Changing an antibody Fv against a Streptomyces ANTAR domain-containing protein

Target sequence: MNAADRPRRLQEATDIVAAVGGVSRERARAVLRAMSAHTHIKEQHVAELVVEWAVSGRLPADLHRELRHQLDTAPSTATAEPAPS

Starting Fv: VH: QVQLQESGPGLVKPSETLSLTCTVSGYSISSRAIWGWIRQPPGKGLEWIGSIYTGGLAEYNPSLKTRVTISVDTSKNQFSLKLSSVTAADTAVYYCARQTPLNPSSDGRSQKVFDIWGQGTMVTVSS VL: QSALTQPPSASGSPGQSVTISCTGTSSDVGYYKYVSWYQQHPGKAPKLMIYEVSKRPSGVPDRFSGSKSGNTASLTVSGLQAEDEADYYCSSDLYFFATVFGGGTKLTVL

Here is the predicted structure of the unmutated complex.
């Protein structure tokens, strides 16, 4: 994998999260940032794992839990999505 | 324009594997859509079996998960259903359908709905 | 998997309104969950009538409307016509694209 594929991977991961979650690309991008922040995995590596997940069906458990959490919360105008009460 | 057509054997013996194929025309199966299987026993309601995004990411109904596999063949523009260890309870009309988010809602989420369906194919499980 | 509960039947006379309920839990119908509704005539594939609680796809008449309160979604068919006689199913997302259907309601036009 070369450096020229990294922006393409982030866009592809964004598209996957948007499709799977039924959310806008803007929100899918925020979900990826939250996944990175909350798991302490670099955003580019989160993107690579999401792209691989769409092919294999396998995603590390902490990323899977965070993705479910982020897509299961109500959207807001903030960059972080709190759970509704 | 977009059409889905189920195909496969209409009769399957108990304990064997039910195998169906959905052929998609007018739309690329590699596009940003999710492809689902739904069944309906005679005179009964709809039951979601499972759905697949691209070549590997699938979700299945928990009541069927141990017996079901959905896969995609992009070269033939098809996706398929395999249901193992069938019994008479698996007798149903089987539908394939496109599952897609329509317009985004005001809260930034869209429901993934079945907007295009095949005509359905009857599969009978009998000795 | 959670079940969505619908009455098995409903009826109304031509020109009247009928409402079909779909009751679930907070995890499938509640605050941030969406419900869709499908119409099925005998021998035909289902057709999407309502999505995201209350939105109509192009081509669905505005006499079909949807709403939600608490853990119950409702489909209302006003100005009832003979062609509205069909089975109606609610559906909700569980997570990602995992989906559940209600048991169905047979609507009879008297």
């Amino acid at each position: 994998m070369n450096a020229a594929d990294r922006p393409r991977r982030l866009q592809e991961a964004t598209d996957i999260v948007a499709a799977v979650g039924g959310v806008s690309r803007e929100r899918a991008r925020a979900v990826l940032r939250a996944m990175s922040a909350h798991t302490h995995i670099k955003e580019q590596h989160v993107a690579e794992l999401v792209v691989e997940w769409a092919v294999s069906g396998r995603l590390p458990a902490d990323l899977h839990r965070e993705l479910r959490h982020q897509l299961d919360t109500a959207p807001s105008t903030a960059t972080a999505e709190p759970a509704p009460s | 324009q977009v059409q889905l057509q189920e195909s496969g054997p209409g009769l399957v013996k108990p304990s064997e594997t039910l195998s169906l194929t959905c052929t998609v025309s007018g739309y690329s199966i590699s596009s940003r859509a999710i492809w689902g299987w739904i069944r309906q026993p005679p005179g009964k309601g709809l039951e979601w079996i499972g759905s697949i995004y691209t070549g590997g990411l699938a979700e299945y109904n928990p009541s069927l998960k141990t017996r079901v596999t959905i896969s995609v063949d992009t070269s033939k523009n098809q996706f398929s259903l395999k249901l193992s260890s069938v019994t008479a309870a698996d007798t149903a009309v089987y539908y394939c359908a496109r599952q897609t988010p329509l317009n985004p809602s005001s809260d930034g989420r869209s429901q993934k709905v079945f907007d295009i369906w095949g005509q359905g194919t009857m599969v009978t499980v009998s000795s | 998997q959670s079940a969505l509960t619908q009455p098995p039947s409903a009826s109304g006379s031509p020109g009247q309104s009928v409402t079909i309920s779909c009751t679930g839990t907070s995890s499938d119908v509640g605050y941030y969950k969406y419900v869709s509704w499908y119409q099925q005539h005998p021998g035909k594939a289902p057709k999407l009538m309502i999505y995201e609680v209350s939105k109509r796809p192009s081509g669905v008449p505005d006499r079909f409307s949807g709403s939600k309160s608490g853990n119950t979604a409702s489909l209302t068919v006003s100005g009832l016509q003979a062609e509205d006689e069909a089975d109606y199913y609610c559906s909700s997302d569980l997570y990602f694209f995992a989906t559940v259907f209600g048991g169905g309601t047979k609507l009879t036009v008297l």

The site is largely helical. Target residues Val20, Trp53, Ala54, Leu67 and Leu71 offer nonpolar surface, with charges at Asp15, Arg27, Arg68 and Asp72 and loops around Gly22 and Pro75. Binder residues carry VH or VL throughout, and all others belong to the target; numbering is sequential along each chain. All structures and binding effects here are computed and would need confirming by experiment.

1. VH p.Gly56Trp is paired with VL p.Phe96Val. The glycine grazes target residues Ala54 to Gly57, while the phenylalanine lies against Val20, His64, Leu67, Arg68 and Leu71. Predicted binding is reduced, and the starting Fv remains the current lead. The design cannot be placed reliably on the target. Valine may leave the nonpolar patch underfilled, or tryptophan may crowd its neighbours.

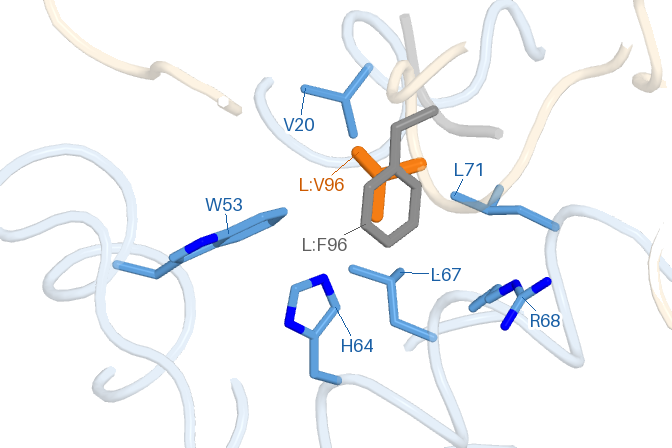
VL p.Phe96Val with target Val20, Trp53, Leu67 and Leu71; in close-ups the old side chain is gray, the new one orange and the target blue. In every panel, a dashed line is a polar contact in that particular model; the discussion ignores those that don't recur across predictions.

2. VH p.Leu57Ser replaces a leucine that rests on Trp53 and Ala54 and shares a backbone hydrogen bond with Ala54. The change is predicted to be deleterious and is dropped. No dependable binding geometry emerges. Serine could still make the backbone bond, so the likelier cost is the lost hydrophobic cover over Trp53.

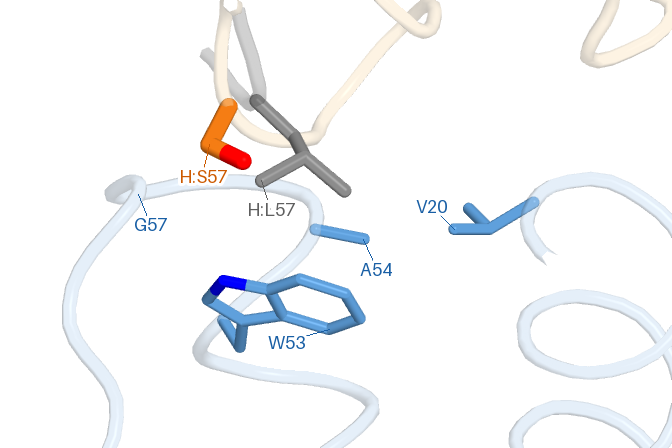
VH p.Leu57Ser, overlaid on the earlier design's pose, with target Trp53 and Ala54.

3. VH p.Gly56Glu and VH p.Leu57Phe alter both the glycine skimming Ala54 to Gly57 and the leucine on Trp53 and Ala54. Predicted affinity falls, so neither is kept. The docking is again uncertain. Glutamate may be costly to shield from water here, or the rigid ring may fit less well than leucine.

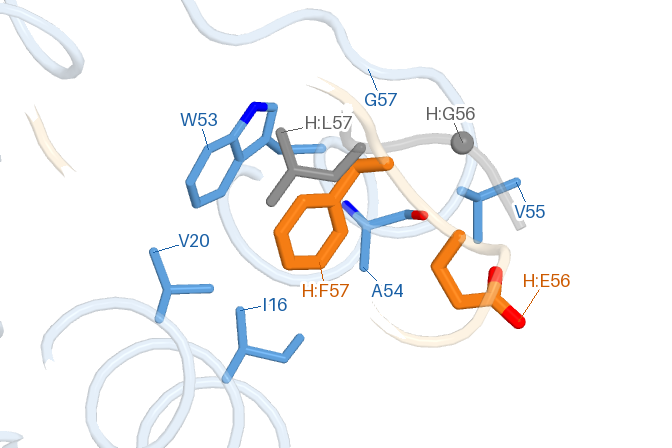
VH p.Gly56Glu and VH p.Leu57Phe with target Trp53, Ala54 and Val55.

4. VH p.Gly108Glu adds an acidic side chain in CDR-H3, where glycine only brushes Gly22 to Ser24, Arg27 and Pro75. This is predicted to stabilize the complex, and the design becomes the current lead. The glutamate settles against Pro75 and Ser76. VH Arg109 gains contact with Ala74 and a backbone hydrogen bond to Pro75, and VH Lys112 bonds to the Val20 backbone, although VH Tyr53 leaves Ile16 and Ala54. Replacing glycine probably steadies the loop, and a negative charge may suit the neighbourhood of Arg27.

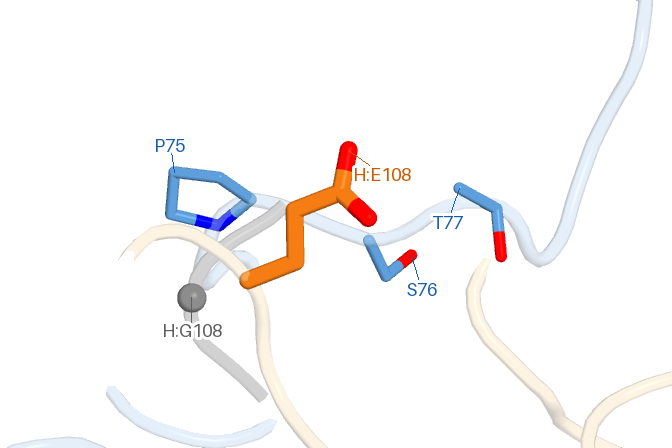
VH p.Gly108Glu with target Pro75, Ser76 and Thr77.

5. VH p.Ser110Glu comes with VL p.Phe96Gln. The serine is hydrogen-bonded to Gly22, backbone to backbone, and the phenylalanine's patch now includes Trp53. Predicted affinity falls sharply, leaving the current lead in place. The model finds no convincing arrangement. A polar amide is a poor substitute for a ring among leucines and valine, though the added charge could contribute too.

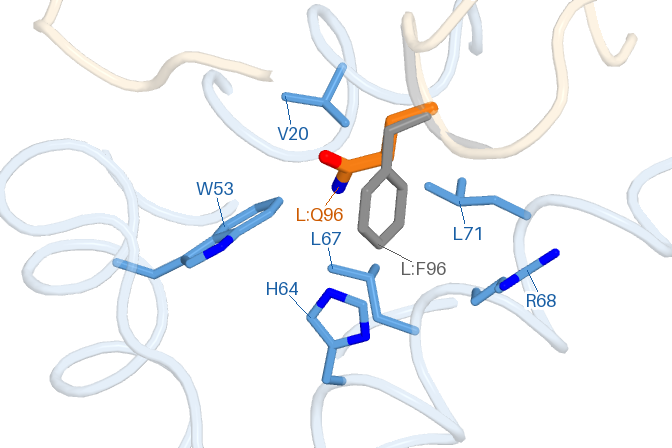
VL p.Phe96Gln, overlaid on the earlier design's pose, with target Val20, Trp53, Leu67 and Leu71.

6. This design combines VL p.Lys55Ile, p.Leu94Ile, p.Phe96Trp and p.Phe97His. VL Lys55 hardly reaches Thr77 and VL Leu94 has no lasting contact, but VL Phe96 covers the nonpolar patch and VL Phe97 leans on Val20. The set is predicted to be strongly deleterious and is discarded. Its orientation is unresolved. An oversized tryptophan or a more polar histidine could disturb the packing around Val20, but the four effects cannot be separated.

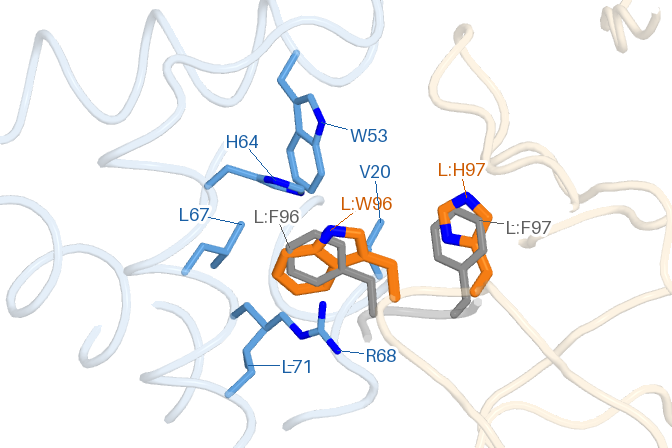
VL p.Phe96Trp and VL p.Phe97His with target Val20, Trp53 and Leu71.

7. VH p.Pro101Arg accompanies VL p.Tyr32Phe. In the current lead the proline makes no persistent contact, and the tyrosine touches Asp72, Thr73 and Pro84. Predicted binding is improved, and both changes are carried forward. The arginine lies along Gly22 and hydrogen-bonds to the Val23 backbone, while the phenylalanine meets Thr73, Ala74 and Pro75. VH Glu108 gains a backbone bond to Ser24, though the Pro75 and Val20 bonds from design 4 disappear. Arginine's reach to exposed backbone and the ring's more nonpolar seat are both plausible explanations.

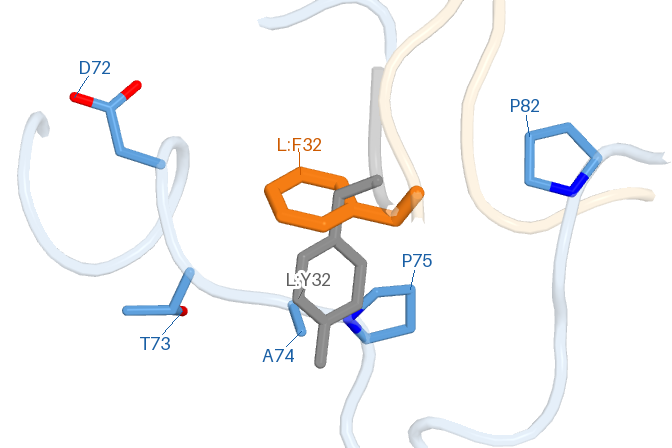
VL p.Tyr32Phe, with the old binder overlaid on the new pose, beside target Asp72 to Pro75.

8. VH p.Arg109Phe removes an arginine that hydrogen-bonds to the Leu71 backbone but sits near the like-charged Arg27. The change is predicted to destabilize the complex considerably and is not kept. The ring does find Val23, Ala74 and Pro75, but it cannot donate a hydrogen bond. That polar anchor apparently outweighs both the new packing and any relief from charge repulsion.

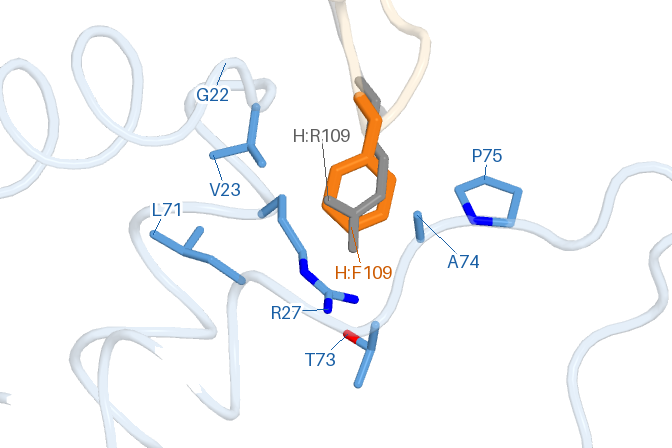
VH p.Arg109Phe with target Val23, Arg27, Leu71, Ala74 and Pro75.

9. VH p.Thr54Tyr and VH p.Lys112Leu replace a threonine just touching Ala54 and a lysine resting on Val20. Predicted binding is reduced, so the current lead stands. The tyrosine finds no stable partner, the leucine sits on Gly22, and the Fv shifts. Despite new contacts from VH Arg101 and VH Asp107, VH Arg32 leaves Asp15 and VH Glu108 loses its Ser24 bond. Lysine's length and amino group may help hold the Fv in register.

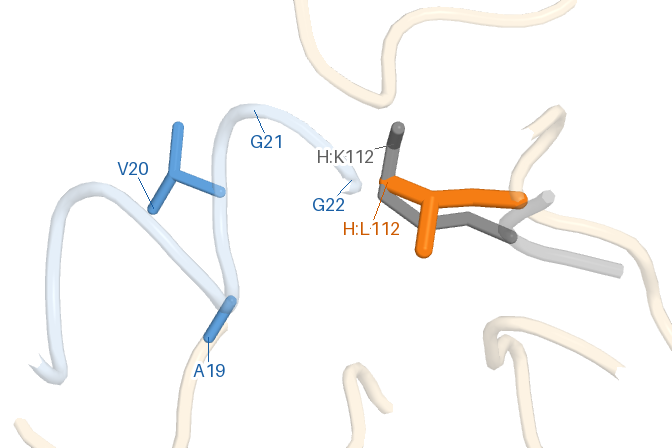
VH p.Lys112Leu with target Ala19 to Gly22.

10. VH p.Gly56Ala is tried with VH p.Lys112Leu, changing the glycine beside Ala54 to Gly57 and the lysine on Val20. Predicted affinity drops steeply, and the pair is set aside. The alanine nestles against Val55 and Ser56, but the leucine scarcely reaches Ala19 and Val20. The Fv moves, losing the same Asp15 and Ser24 contacts as in design 9, and VH Tyr53 leaves Ala54. The shared leucine is the natural suspect, although it is never tested alone.

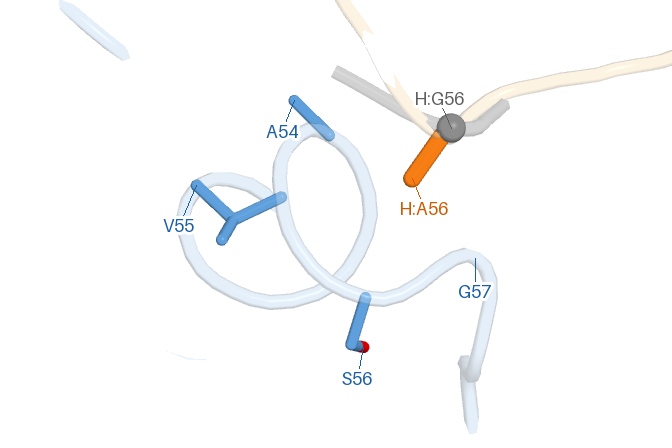
VH p.Gly56Ala with target Ala54 to Gly57.

11. VH p.Gly55Lys, p.Gly56Ala and p.Leu57Ile join VL p.Tyr31Gly. Both glycines skim the target around Val55, the leucine covers Trp53 and Ala54, and the tyrosine grazes Thr79, Glu81 and Pro82. The combination is predicted to be beneficial and becomes the current lead. The alanine again meets Val55 and Ser56, and the isoleucine adds Val20 to leucine's contacts. The new lysine and glycine make little or no contact. VL Lys33 gains a salt bridge to Asp72, while VH Tyr53 loses Ala54. Snugger CDR-H2 packing may explain the gain, and the result suggests that alanine was not the main problem in design 10.

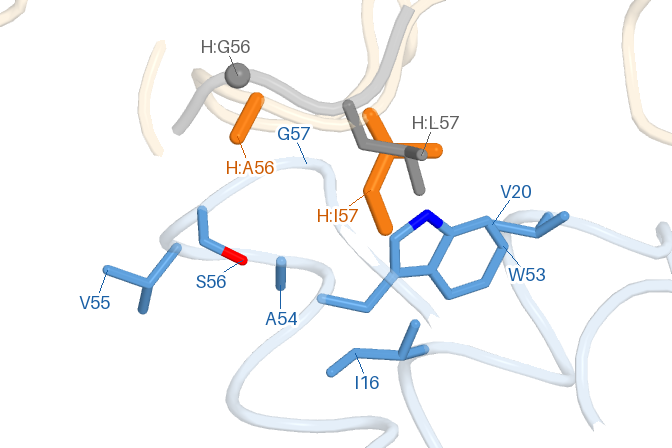
VH p.Gly56Ala and VH p.Leu57Ile with target Val20 and Trp53 to Ser56.

12. VH p.Tyr53Arg exchanges a ring that lies across Ile16, Ala19 and Val20. Predicted binding is greatly reduced, and the tyrosine stays. The complex has no well-defined geometry. Although Asp15 is nearby, a flexible, charged side chain probably cannot replace a flat ring on this hydrophobic helix face.

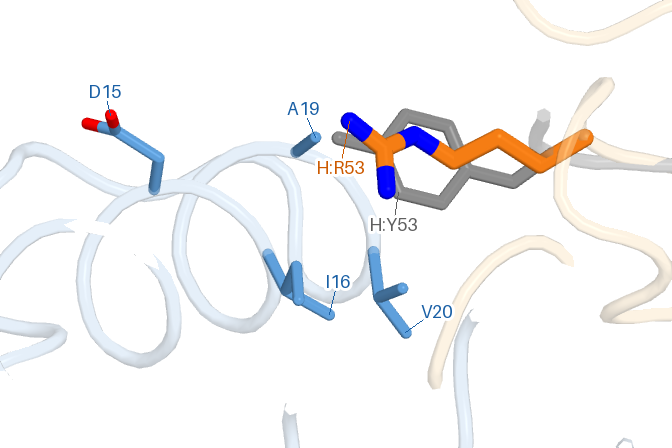
VH p.Tyr53Arg with target Asp15, Ile16, Ala19 and Val20.

13. VH p.Ile57Val and VH p.Ser110Gln change the isoleucine on Val20, Trp53 and Ala54 and the serine bonded to Gly22. The pair is predicted to be roughly neutral, and the current lead is retained. Valine gives up Val20 but holds Trp53 and Ala54, and glutamine preserves the backbone bond. Both positions seem to allow some latitude if those contacts survive, though opposing effects could cancel.

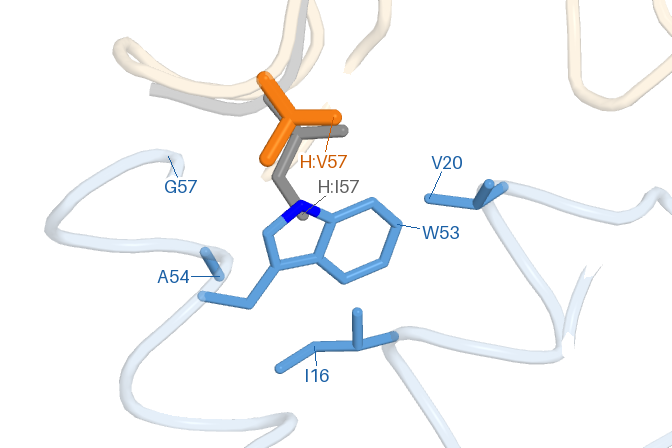
VH p.Ile57Val with target Val20, Trp53 and Ala54.

14. VL p.Phe97Tyr adds a hydroxyl to the ring that leans on Val20. Predicted affinity falls, and phenylalanine is kept. Tyrosine still touches Val20, so the contacts do not explain the loss. One possibility is that the hydroxyl sheds water without finding a partner.

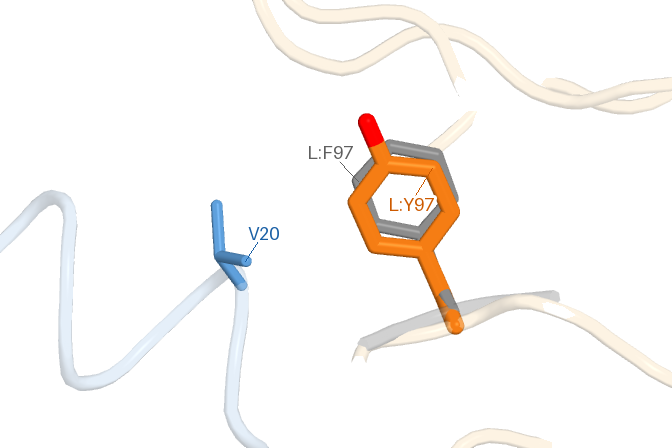
VL p.Phe97Tyr with target Val20.

15. VH p.Arg109Asn and p.Ser110Thr are combined with VL p.Phe32Val and p.Phe96Gly. The arginine touches Val23 and bonds to the backbone of Leu71 and Thr73, and the serine bonds to Gly22. VL Phe32 spans Asp72 to Pro75, and VL Phe96 covers the nonpolar patch. The set is predicted to destabilize the complex severely and is rejected. No trustworthy placement results. Losing two rings and a long hydrogen-bond donor together probably strips away too much interface.

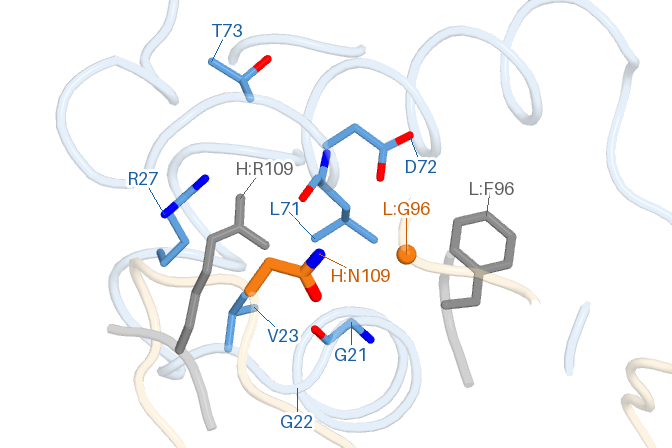
VH p.Arg109Asn and VL p.Phe96Gly, overlaid on the earlier design's pose, with target Val23, Arg27, Leu71 and Thr73.

Design 11 is the best overall, with a confidently modelled interface and predicted binding far above that of the starting Fv. It carries VH p.Gly55Lys, p.Gly56Ala, p.Leu57Ile, p.Pro101Arg and p.Gly108Glu, with VL p.Tyr31Gly and p.Tyr32Phe.

Final Fv: VH: QVQLQESGPGLVKPSETLSLTCTVSGYSISSRAIWGWIRQPPGKGLEWIGSIYTKAIAEYNPSLKTRVTISVDTSKNQFSLKLSSVTAADTAVYYCARQTRLNPSSDERSQKVFDIWGQGTMVTVSS VL: QSALTQPPSASGSPGQSVTISCTGTSSDVGGFKYVSWYQQHPGKAPKLMIYEVSKRPSGVPDRFSGSKSGNTASLTVSGLQAEDEADYYCSSDLYFFATVFGGGTKLTVL

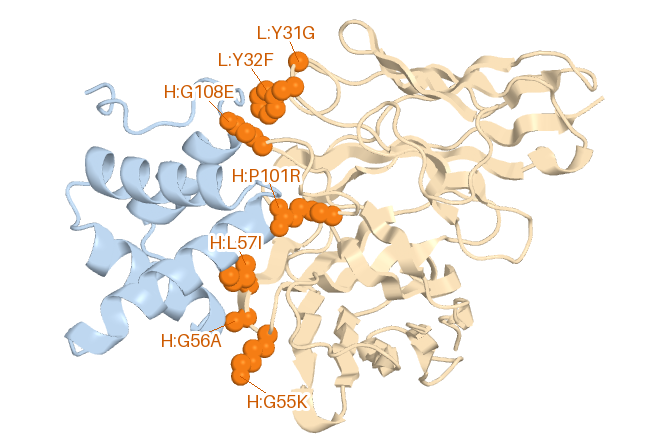
The whole final complex, with the target pale blue, the binder pale orange and side chains that differ from the start as orange spheres.

The predictions favor hydrophobic cover around target Val20 and Trp53: an aromatic ring at VH 53, a branched aliphatic side chain at VH 57, and phenylalanine at VL 96 and VL 97. Every design replacing VL Phe96 fares worse, though each also carries other changes. Alanine fits at VH 56, and VL Phe32 covers Asp72 to Pro75.

Around that core, the models favor polar contacts with exposed target backbone: VH Arg101 to Val23, VH Glu108 to Ser24, VH Arg109 to Leu71 and Thr73, VH Ser110 to Gly22, VH Lys112 to Gly21 and VH Thr54 to Ala54. Salt bridges join VH Arg32 to Asp15, VH Glu108 to Arg27 and VL Lys33 to Asp72. The predictions argue against adding polarity to the core, as at VH 53, VH 57 or VL 97, and against trading VH Arg109 for a hydrophobic ring. On less direct evidence, they also disfavor leucine at VH 112 and large side chains at VH 56.